Designing a nanobody against an isochorismatase-like protein

The target, a eukaryotic isochorismatase-like domain-containing protein: MLRSIGRLTPETTAFFVCDIQSKFAPHIHQFKNVILATNHMMNVCNELKIPIIVTEQYPKGLGHTVSELDVSKHSVFEKTKFSMFVPEVEKKLKELNTKSIVISGIESHVCVQQTSLDLLEKGYEVHLLEDAISSQFPNDRKVAIERVRQSGGFITTTSSVMLELVKDASHPNFKNVSKTLKQFQDERAQLPSSL

The starting nanobody: QVQLVESGGGLVQAGGSLRLSCAASERTDDIDAMGWFRQAPGKEREFVAAILFLLEKTDYADSVKGRFTISRDNNKNTISLQMNSLKPEDTAVYYCAARGIDAKGSGRKRFNHWGQGTQVTVSS

The predicted pose of the binder on its target:
Amino acid sequence: MLRSIGRLTPETTAFFVCDIQSKFAPHIHQFKNVILATNHMMNVCNELKIPIIVTEQYPKGLGHTVSELDVSKHSVFEKTKFSMFVPEVEKKLKELNTKSIVISGIESHVCVQQTSLDLLEKGYEVHLLEDAISSQFPNDRKVAIERVRQSGGFITTTSSVMLELVKDASHPNFKNVSKTLKQFQDERAQLPSSL
Amino acid sequence: QVQLVESGGGLVQAGGSLRLSCAASERTDDIDAMGWFRQAPGKEREFVAAILFLLEKTDYADSVKGRFTISRDNNKNTISLQMNSLKPEDTAVYYCAARGIDAKGSGRKRFNHWGQGTQVTVSS
């Protein structure tokens, strides 16, 4: 069997921010960790000019993207389908010539999982940030990660992707990416949860 | 609806300090950020500072960074703005603002609840 190794390059990568909405805050296991990792990943994407695609599930009932994530400069697509892979998003991916998608958001076992499976079925590479996804219950997150892995998705972490995208300390953006990574590490060390 | 009440405005000499306070009348469950904006005569309202409730991150306009400090009272629905090293250019009506949890969008400019304002005058 010939499988891609799953190397990321900024020119063919898009970052998905799945349904990180305000009314989920009291219900999602380690929601602050999801927001923190997503925010810093967004900062790296902005630095490297990587497109960010945001969805909101039924925002009239579930609220909008949390204030901690600045989505004002990005496309925000409202949906009722659980998967992010709605016609508007598919059109956007084709316009961007996207080949690989890095995914964060909630819930791991519903919208994130269904998005991952839709993308894999359509021939996209999927890179799931395990430290930037969650569900209400930890076991649903755990099983969803394995389900995506079984389907050919890559399971990775936010810091690993940040450094993979620059590859080399001599990269013009390394200084800023490294600063963002340091801030992420410092801030997550202050959160009370353990992972 | 959320009602916001500012206090602490007044007249102060350049180089002096003032502390503004803003109390929200409702539960903070309905809002996820609070902040301060200001408007000088004949100018557009401009962002000063904000605090985001979930991660307690702070954000400041460049013109006030290092001089102003926003903080939130953990036991009350109140924010404060400590204004040090005040300049005549800081003279304005200061408005407390909040972002409702249902507000669309994000960023410094998506506040949808406003107080009545309090005057700050910095004399030379």
């Amino acid at each position: 069997m010939l499988r891609s190794i799953g190397r990321l390059t900024p020119e063919t990568t898009a970052f998905f921010v799945c349904d990180i909405q305000s009314k989920f805050a009291p219900h999602i296991h380690q929601f602050k960790n999801v927001i923190l990792a997503t925010n810093h990943m967004m900062n790296v994407c902005n630095e490297l000019k990587i497109p960010i695609i945001v969805t909101e599930q039924y925002p009239k009932g579930l609220g909008h993207t949390v204030s901690e994530l600045d989505v004002s400069k990005h496309s925000v697509f409202e949906k009722t389908k659980f998967s992010m892979f709605v016609p508007e998003v598919e059109k956007k991916l084709k316009e961007l010539n996207t080949k690989s998608i890095v995914i964060s958001g909630i819930e791991s076992h519903v919208c994130v999982q269904q998005t991952s499976l839709d993308l894999l079925e359509k021939g996209y590479e999927v890179h799931l940030l395990e430290d930037a996804i969650s569900s209400q219950f930890p076991n649903d997150r755990k099983v969803a990660i394995e389900r995506v892995r079984q389907s050919g998705g890559f399971i990775t972490t936010t810091s690993s992707v940040m450094l993979e995208l620059v590859k080399d300390a001599s990269h013009p953006n390394f200084k800023n990416v490294s600063k963002t990574l340091k801030q992420f590490q410092d801030e997550r060390a202050q959160l009370p949860s353990s992972l | 609806q959320v009602q916001l009440v500012e206090s602490g405005g007044g007249l102060v000499q350049a180089g002096g300090s003032l502390r503004l306070s803003c109390a929200a009348s409702e539960r903070t469950d309905d809002i996820d950020a609070m902040g301060w904006f200001r408007q000088a005569p004949g100018k557009e309202r401009e962002f000063v500072a904000a605090i985001l409730f979930l991660l307690e991150k702070t954000d400041y306009a460049d013109s006030v960074k290092g001089r102003f400090t926003i903080s939130r009272d953990n036991n009350k629905n109140t924010i404060s703005l400590q204004m040090n090293s005040l300049k005549p250019e800081d003279t304005a009506v200061y408005y407390c603002a909040a972002r409702g949890i249902d507000a669309k969008g994000s960023g410094r400019k998506r506040f949808n609840h406003w107080g009545q304002g309090t005057q700050v005058t910095v004399s030379s």

The site on the target combines two loops, one carrying Ser22 and Lys23 and another running through His64, Ser67 and Glu68, with a helix bearing Lys32, Ile35 and Leu36. All three of the nanobody's binding loops, CDR1, CDR2 and CDR3, reach it. Residues are numbered sequentially along each chain, not by an antibody scheme.

Every structure and binding effect described here is computed, not measured. Each trial makes one mutation in the baseline, the best design so far.

The first trial, D102P in CDR3, is predicted to reduce affinity sharply compared with the baseline. The binder's Asp102 only grazes the target's His64, yet with proline there the complex can no longer be modelled with confidence. Proline restricts the backbone and removes its NH, so it may disturb the loop's shape.

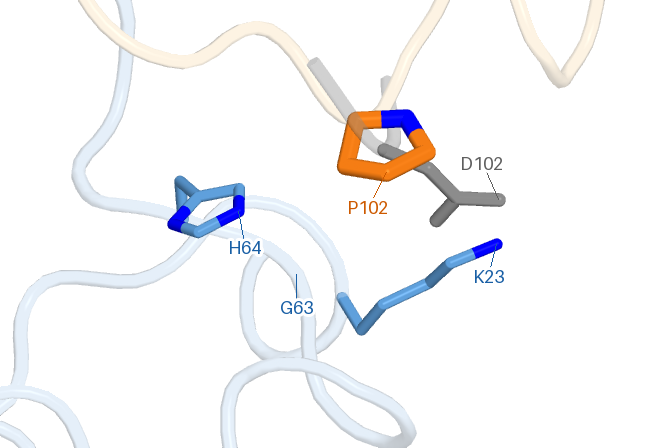
D102P near target Lys23, Gly63 and His64, with the old side chain in gray, the new one in orange and target residues in blue. Each close-up shows one of several predicted models, with close polar atoms joined by dashes; the text follows the consensus of the predictions, so the two can differ.

Computationally, the binder carrying D32N in CDR1 binds far less favorably than the baseline. Its Asp32 donates no hydrogen of its own but accepts a hydrogen bond from the target's Ser67, and the asparagine version has no reliable placement on the target. The two side chains are nearly the same shape, which suggests that the charged carboxylate matters.

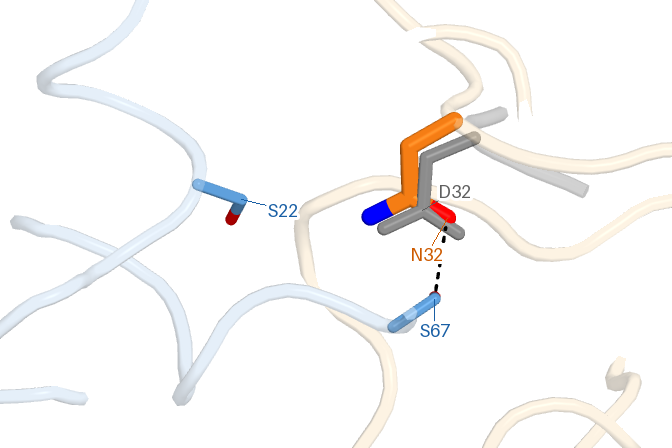
D32N with target Ser22 and Ser67.

If G107R is made in CDR3, predicted binding is poorer. The binder's Gly107 has no lasting contact with the target, and arginine leaves the binding arrangement uncertain. Contacts don't explain the loss, though the loop may need glycine's flexibility or small size.

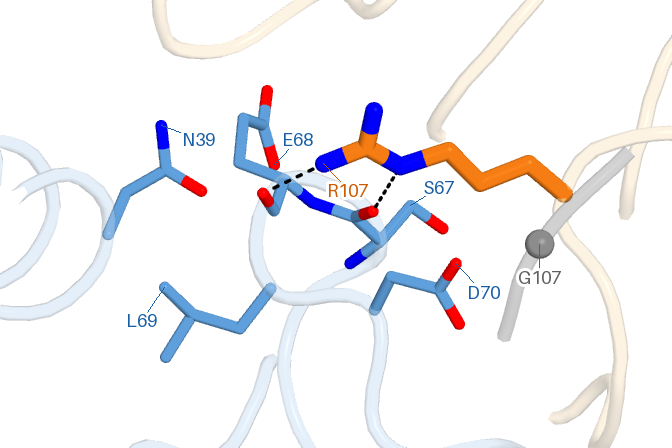
G107R with target Asn39, Ser67, Glu68 and Asp70.

When you put D102S into CDR3, predicted affinity holds. Serine brushes the target's His64 just as aspartate does, so the negative charge seems dispensable here. A salt bridge appears elsewhere, between binder Lys57 and target Glu187, without an overall gain. The baseline keeps Asp102.

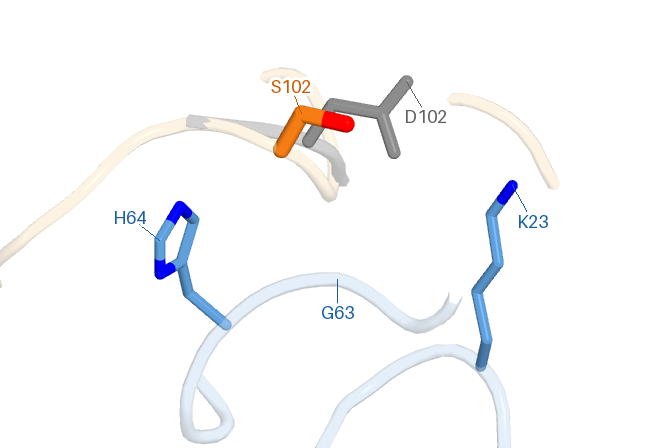
D102S with target Lys23, Gly63 and His64.

The expected effect of I101L, also in CDR3, is neutral. Isoleucine rests against the target's Ser22, while leucine rests against Lys23 instead. Binder Asp32 adds a hydrogen bond to the backbone of target Ser67, and the bridge from binder Lys57 to target Glu187 appears again. Either greasy side chain seems to suit this loop, and Ile101 stays.

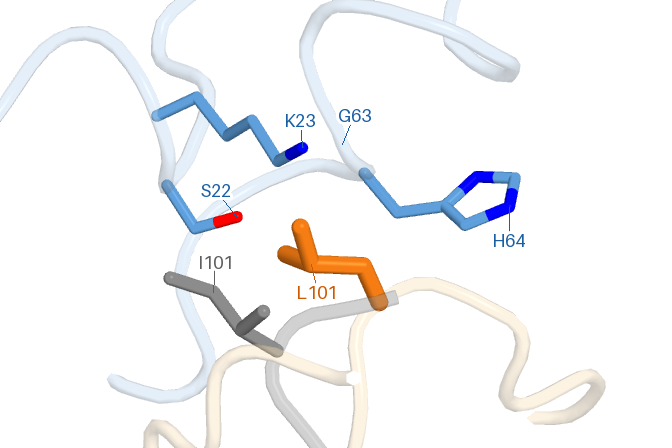
I101L with target Ser22, Lys23, Gly63 and His64.

D102Y in CDR3 is predicted to enhance affinity greatly over the baseline. Where aspartate hardly reaches the target's His64, tyrosine lies against Lys60, Gly61 and Gly63, and the model shows a backbone hydrogen bond to His64. Glycines leave the target's backbone exposed, which plausibly makes a good bed for a flat ring.

CDR1 gains too: binder Asp30 forms a salt bridge with target Lys23, and binder Asp32 adds hydrogen bonds to target Ser22 and the Ser67 backbone. The ring may help seat the whole nanobody. This design becomes the baseline.

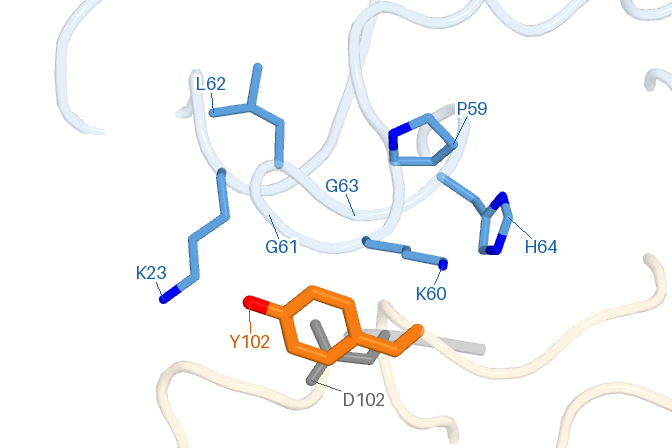
D102Y with target Lys23 and the stretch from Pro59 to His64.

In the calculations, the binder carrying D32H in CDR1 compares very unfavorably with this baseline. Histidine still hydrogen bonds to the target's Ser22 and Ser67, and it presses against both and Val66, but aspartate's bond to the Ser67 backbone is gone. Binder Leu54 also loses touch with target Ile35, while binder Lys57 pairs with target Glu187. Together with D32N, this suggests that the spot wants a compact, negatively charged acceptor, and that being polar is not enough.

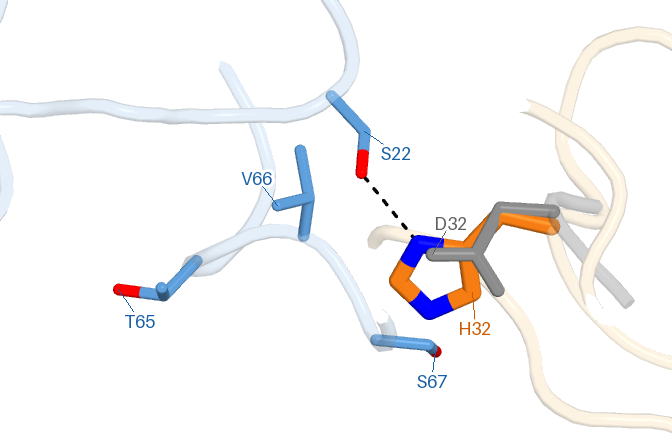
D32H with target Ser22, Thr65, Val66 and Ser67.

With L54P in CDR2, binding is likely to be poorer. The binder's Leu54 nestles against the target's Ala25, Ile35, Val66 and Glu68, and its backbone hydrogen bonds to Glu68. Proline touches only Lys32 and Ile35. Its short reach and lack of a backbone NH probably account for the loss, which a new bond from the backbone of binder Glu56 to target Glu68 does not make up.

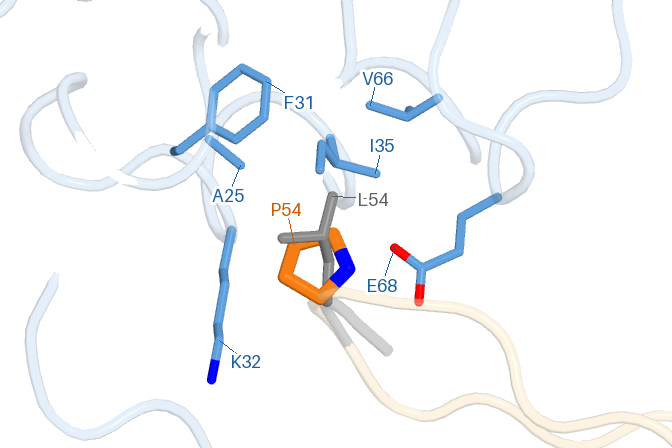
L54P with target Ala25, Lys32, Ile35, Val66 and Glu68.

Put N112D into CDR3 and the modelled affinity stays about level. Neither asparagine nor aspartate makes steady contact with the target, so the added charge has no evident partner there. The mutation is not carried forward.

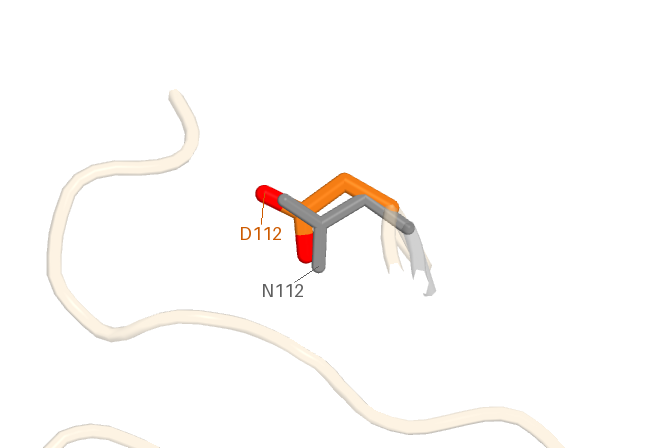
N112D, with no target residue close enough to be drawn.

For L52Y in CDR2, essentially no effect on affinity is expected. Leucine and tyrosine both lean on the target's Ser67 and Glu68. The position appears to have room for a ring, but the extra bulk finds no new partner, and the baseline keeps Leu52.

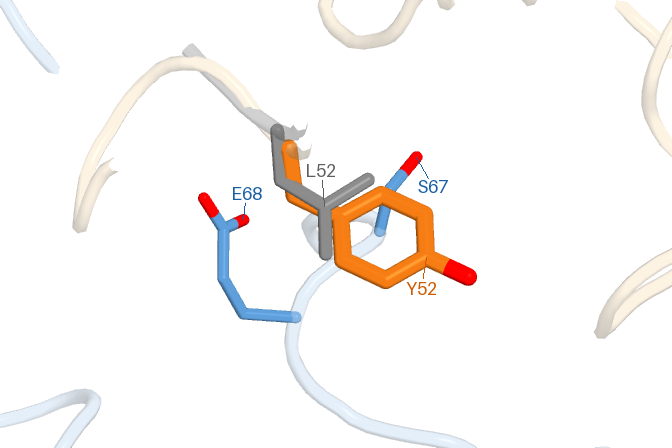
L52Y with target Ser67 and Glu68.

F53L, next door in CDR2, is predicted to preserve the baseline's affinity. Both side chains only skim the target's Glu68, so the ring seems to contribute little to the interface. The bridge from binder Lys57 to target Glu187 turns up once more without a clear benefit. Phe53 stays.

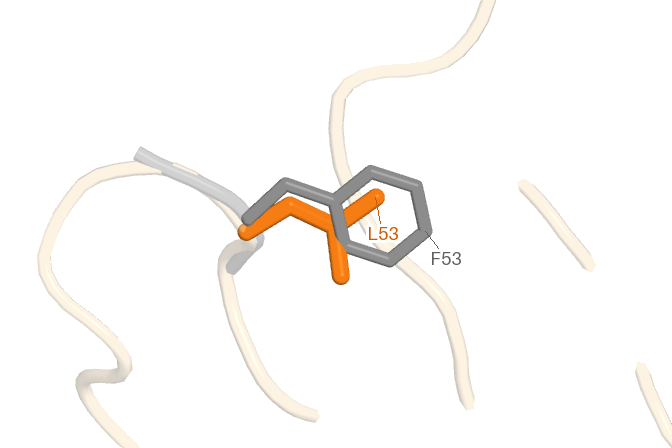
F53L, with no target residue near enough to appear.

Computationally, the binder carrying L54Y in CDR2 binds more favorably than the baseline. Tyrosine keeps leucine's packing against the target's Ile35, Val66 and Glu68, along with the backbone hydrogen bond to Glu68, and trades contact with Ala25 for Ser22. A larger ring with a polar tip may better fill this partly greasy, partly polar space between the helix and loops. Tyr54 joins Tyr102 in the new baseline.

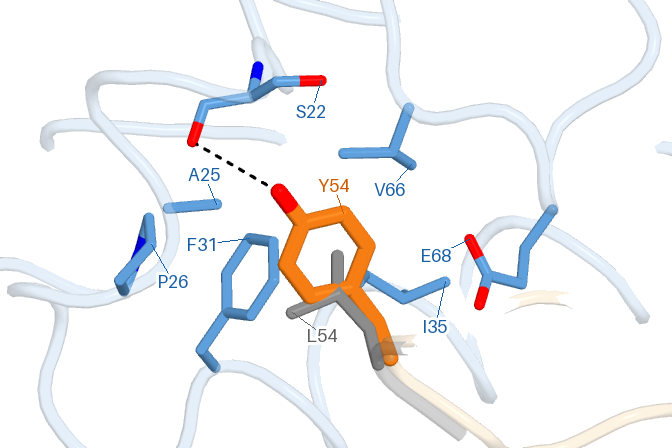
L54Y with target Ser22, Ala25, Ile35, Val66 and Glu68.

If L55I is made in CDR2, the prediction is for weaker binding. The binder's Leu55 lies along the target's helix at Lys32, Ile35 and Leu36, and meets Glu68 through both packing and a backbone hydrogen bond. Isoleucine keeps all of this except the contact with Leu36. It branches closer to the backbone, which may fit this surface less well.

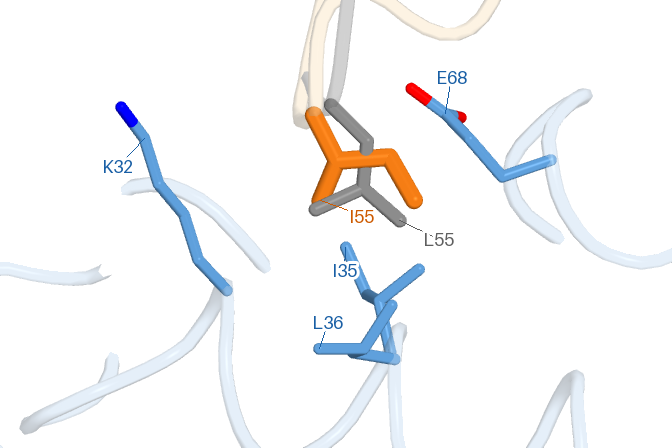
L55I with target Lys32, Ile35, Leu36 and Glu68.

When you put Y102N into CDR3, predicted affinity falls steeply. Asparagine makes a backbone hydrogen bond to the target's His64 but gives up the ring's packing on Lys60, Gly61 and Gly63. Binder Lys104 settles against target His64, and the salt bridge from binder Asp30 to target Lys23 is lost. Aspartate, serine and asparagine all miss the surface that tyrosine covers, which points to the large side chain as the source of its advantage.

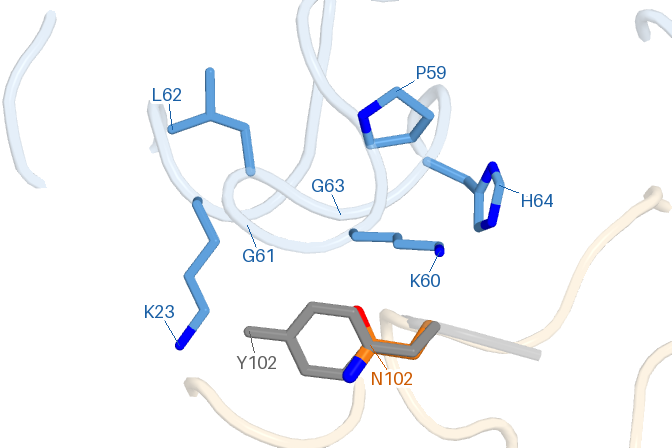
Y102N with target Lys23 and the stretch from Pro59 to His64.

The expected effect of L55W in CDR2 is strongly detrimental. Tryptophan touches the same target residues as leucine, Lys32, Ile35, Leu36 and Glu68, and keeps the backbone hydrogen bond to Glu68, so the contacts don't explain the drop. Given the isoleucine result, this spot may be particular about shape, with the bulky ring fitting only under strain.

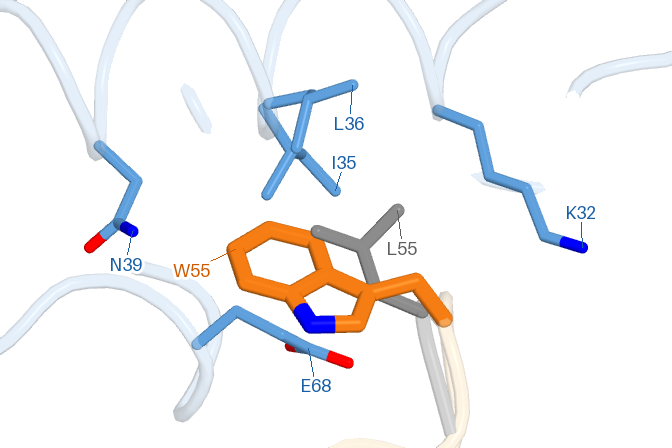
L55W with target Lys32, Ile35, Leu36, Asn39 and Glu68.

The best design overall carries D102Y and L54Y. It is predicted to bind far better than the starting nanobody, and its interface is modelled with confidence.

The final sequence: QVQLVESGGGLVQAGGSLRLSCAASERTDDIDAMGWFRQAPGKEREFVAAILFYLEKTDYADSVKGRFTISRDNNKNTISLQMNSLKPEDTAVYYCAARGIYAKGSGRKRFNHWGQGTQVTVSS

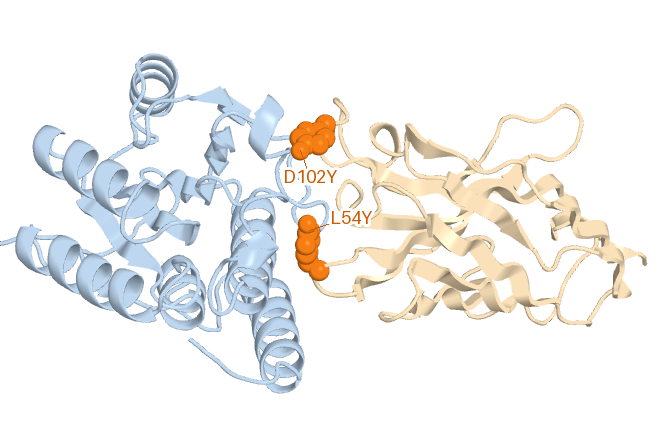
The whole final complex, with the target in pale blue, the binder in pale orange and the side chains that differ from the start as orange spheres.

For this target, the predictions favor tyrosine at binder position 102, lying across the target's Lys60, Gly61 and Gly63, and tyrosine at 54, reaching between Ser22, Ile35 and Val66. They favor leucine at 55 against the helix, with the backbone at both 54 and 55 free to bond to the target's Glu68. At 32 they favor aspartate, bonded to the target's Ser22 and Ser67. Supporting contacts in the final model include salt bridges from binder Asp30 to target Lys23 and binder Lys57 to target Glu187, and hydrogen bonds from binder Arg99 to target Ser67 and binder Arg110 to the target's Thr65 backbone, though none of those binder residues is varied here.

Binder positions 52, 53, 101 and 112 each tolerate the one alternative tried. The predictions weigh against proline at 54 or 102, small polar residues in place of Tyr102, asparagine or histidine at 32, isoleucine or tryptophan at 55, and arginine in place of Gly107.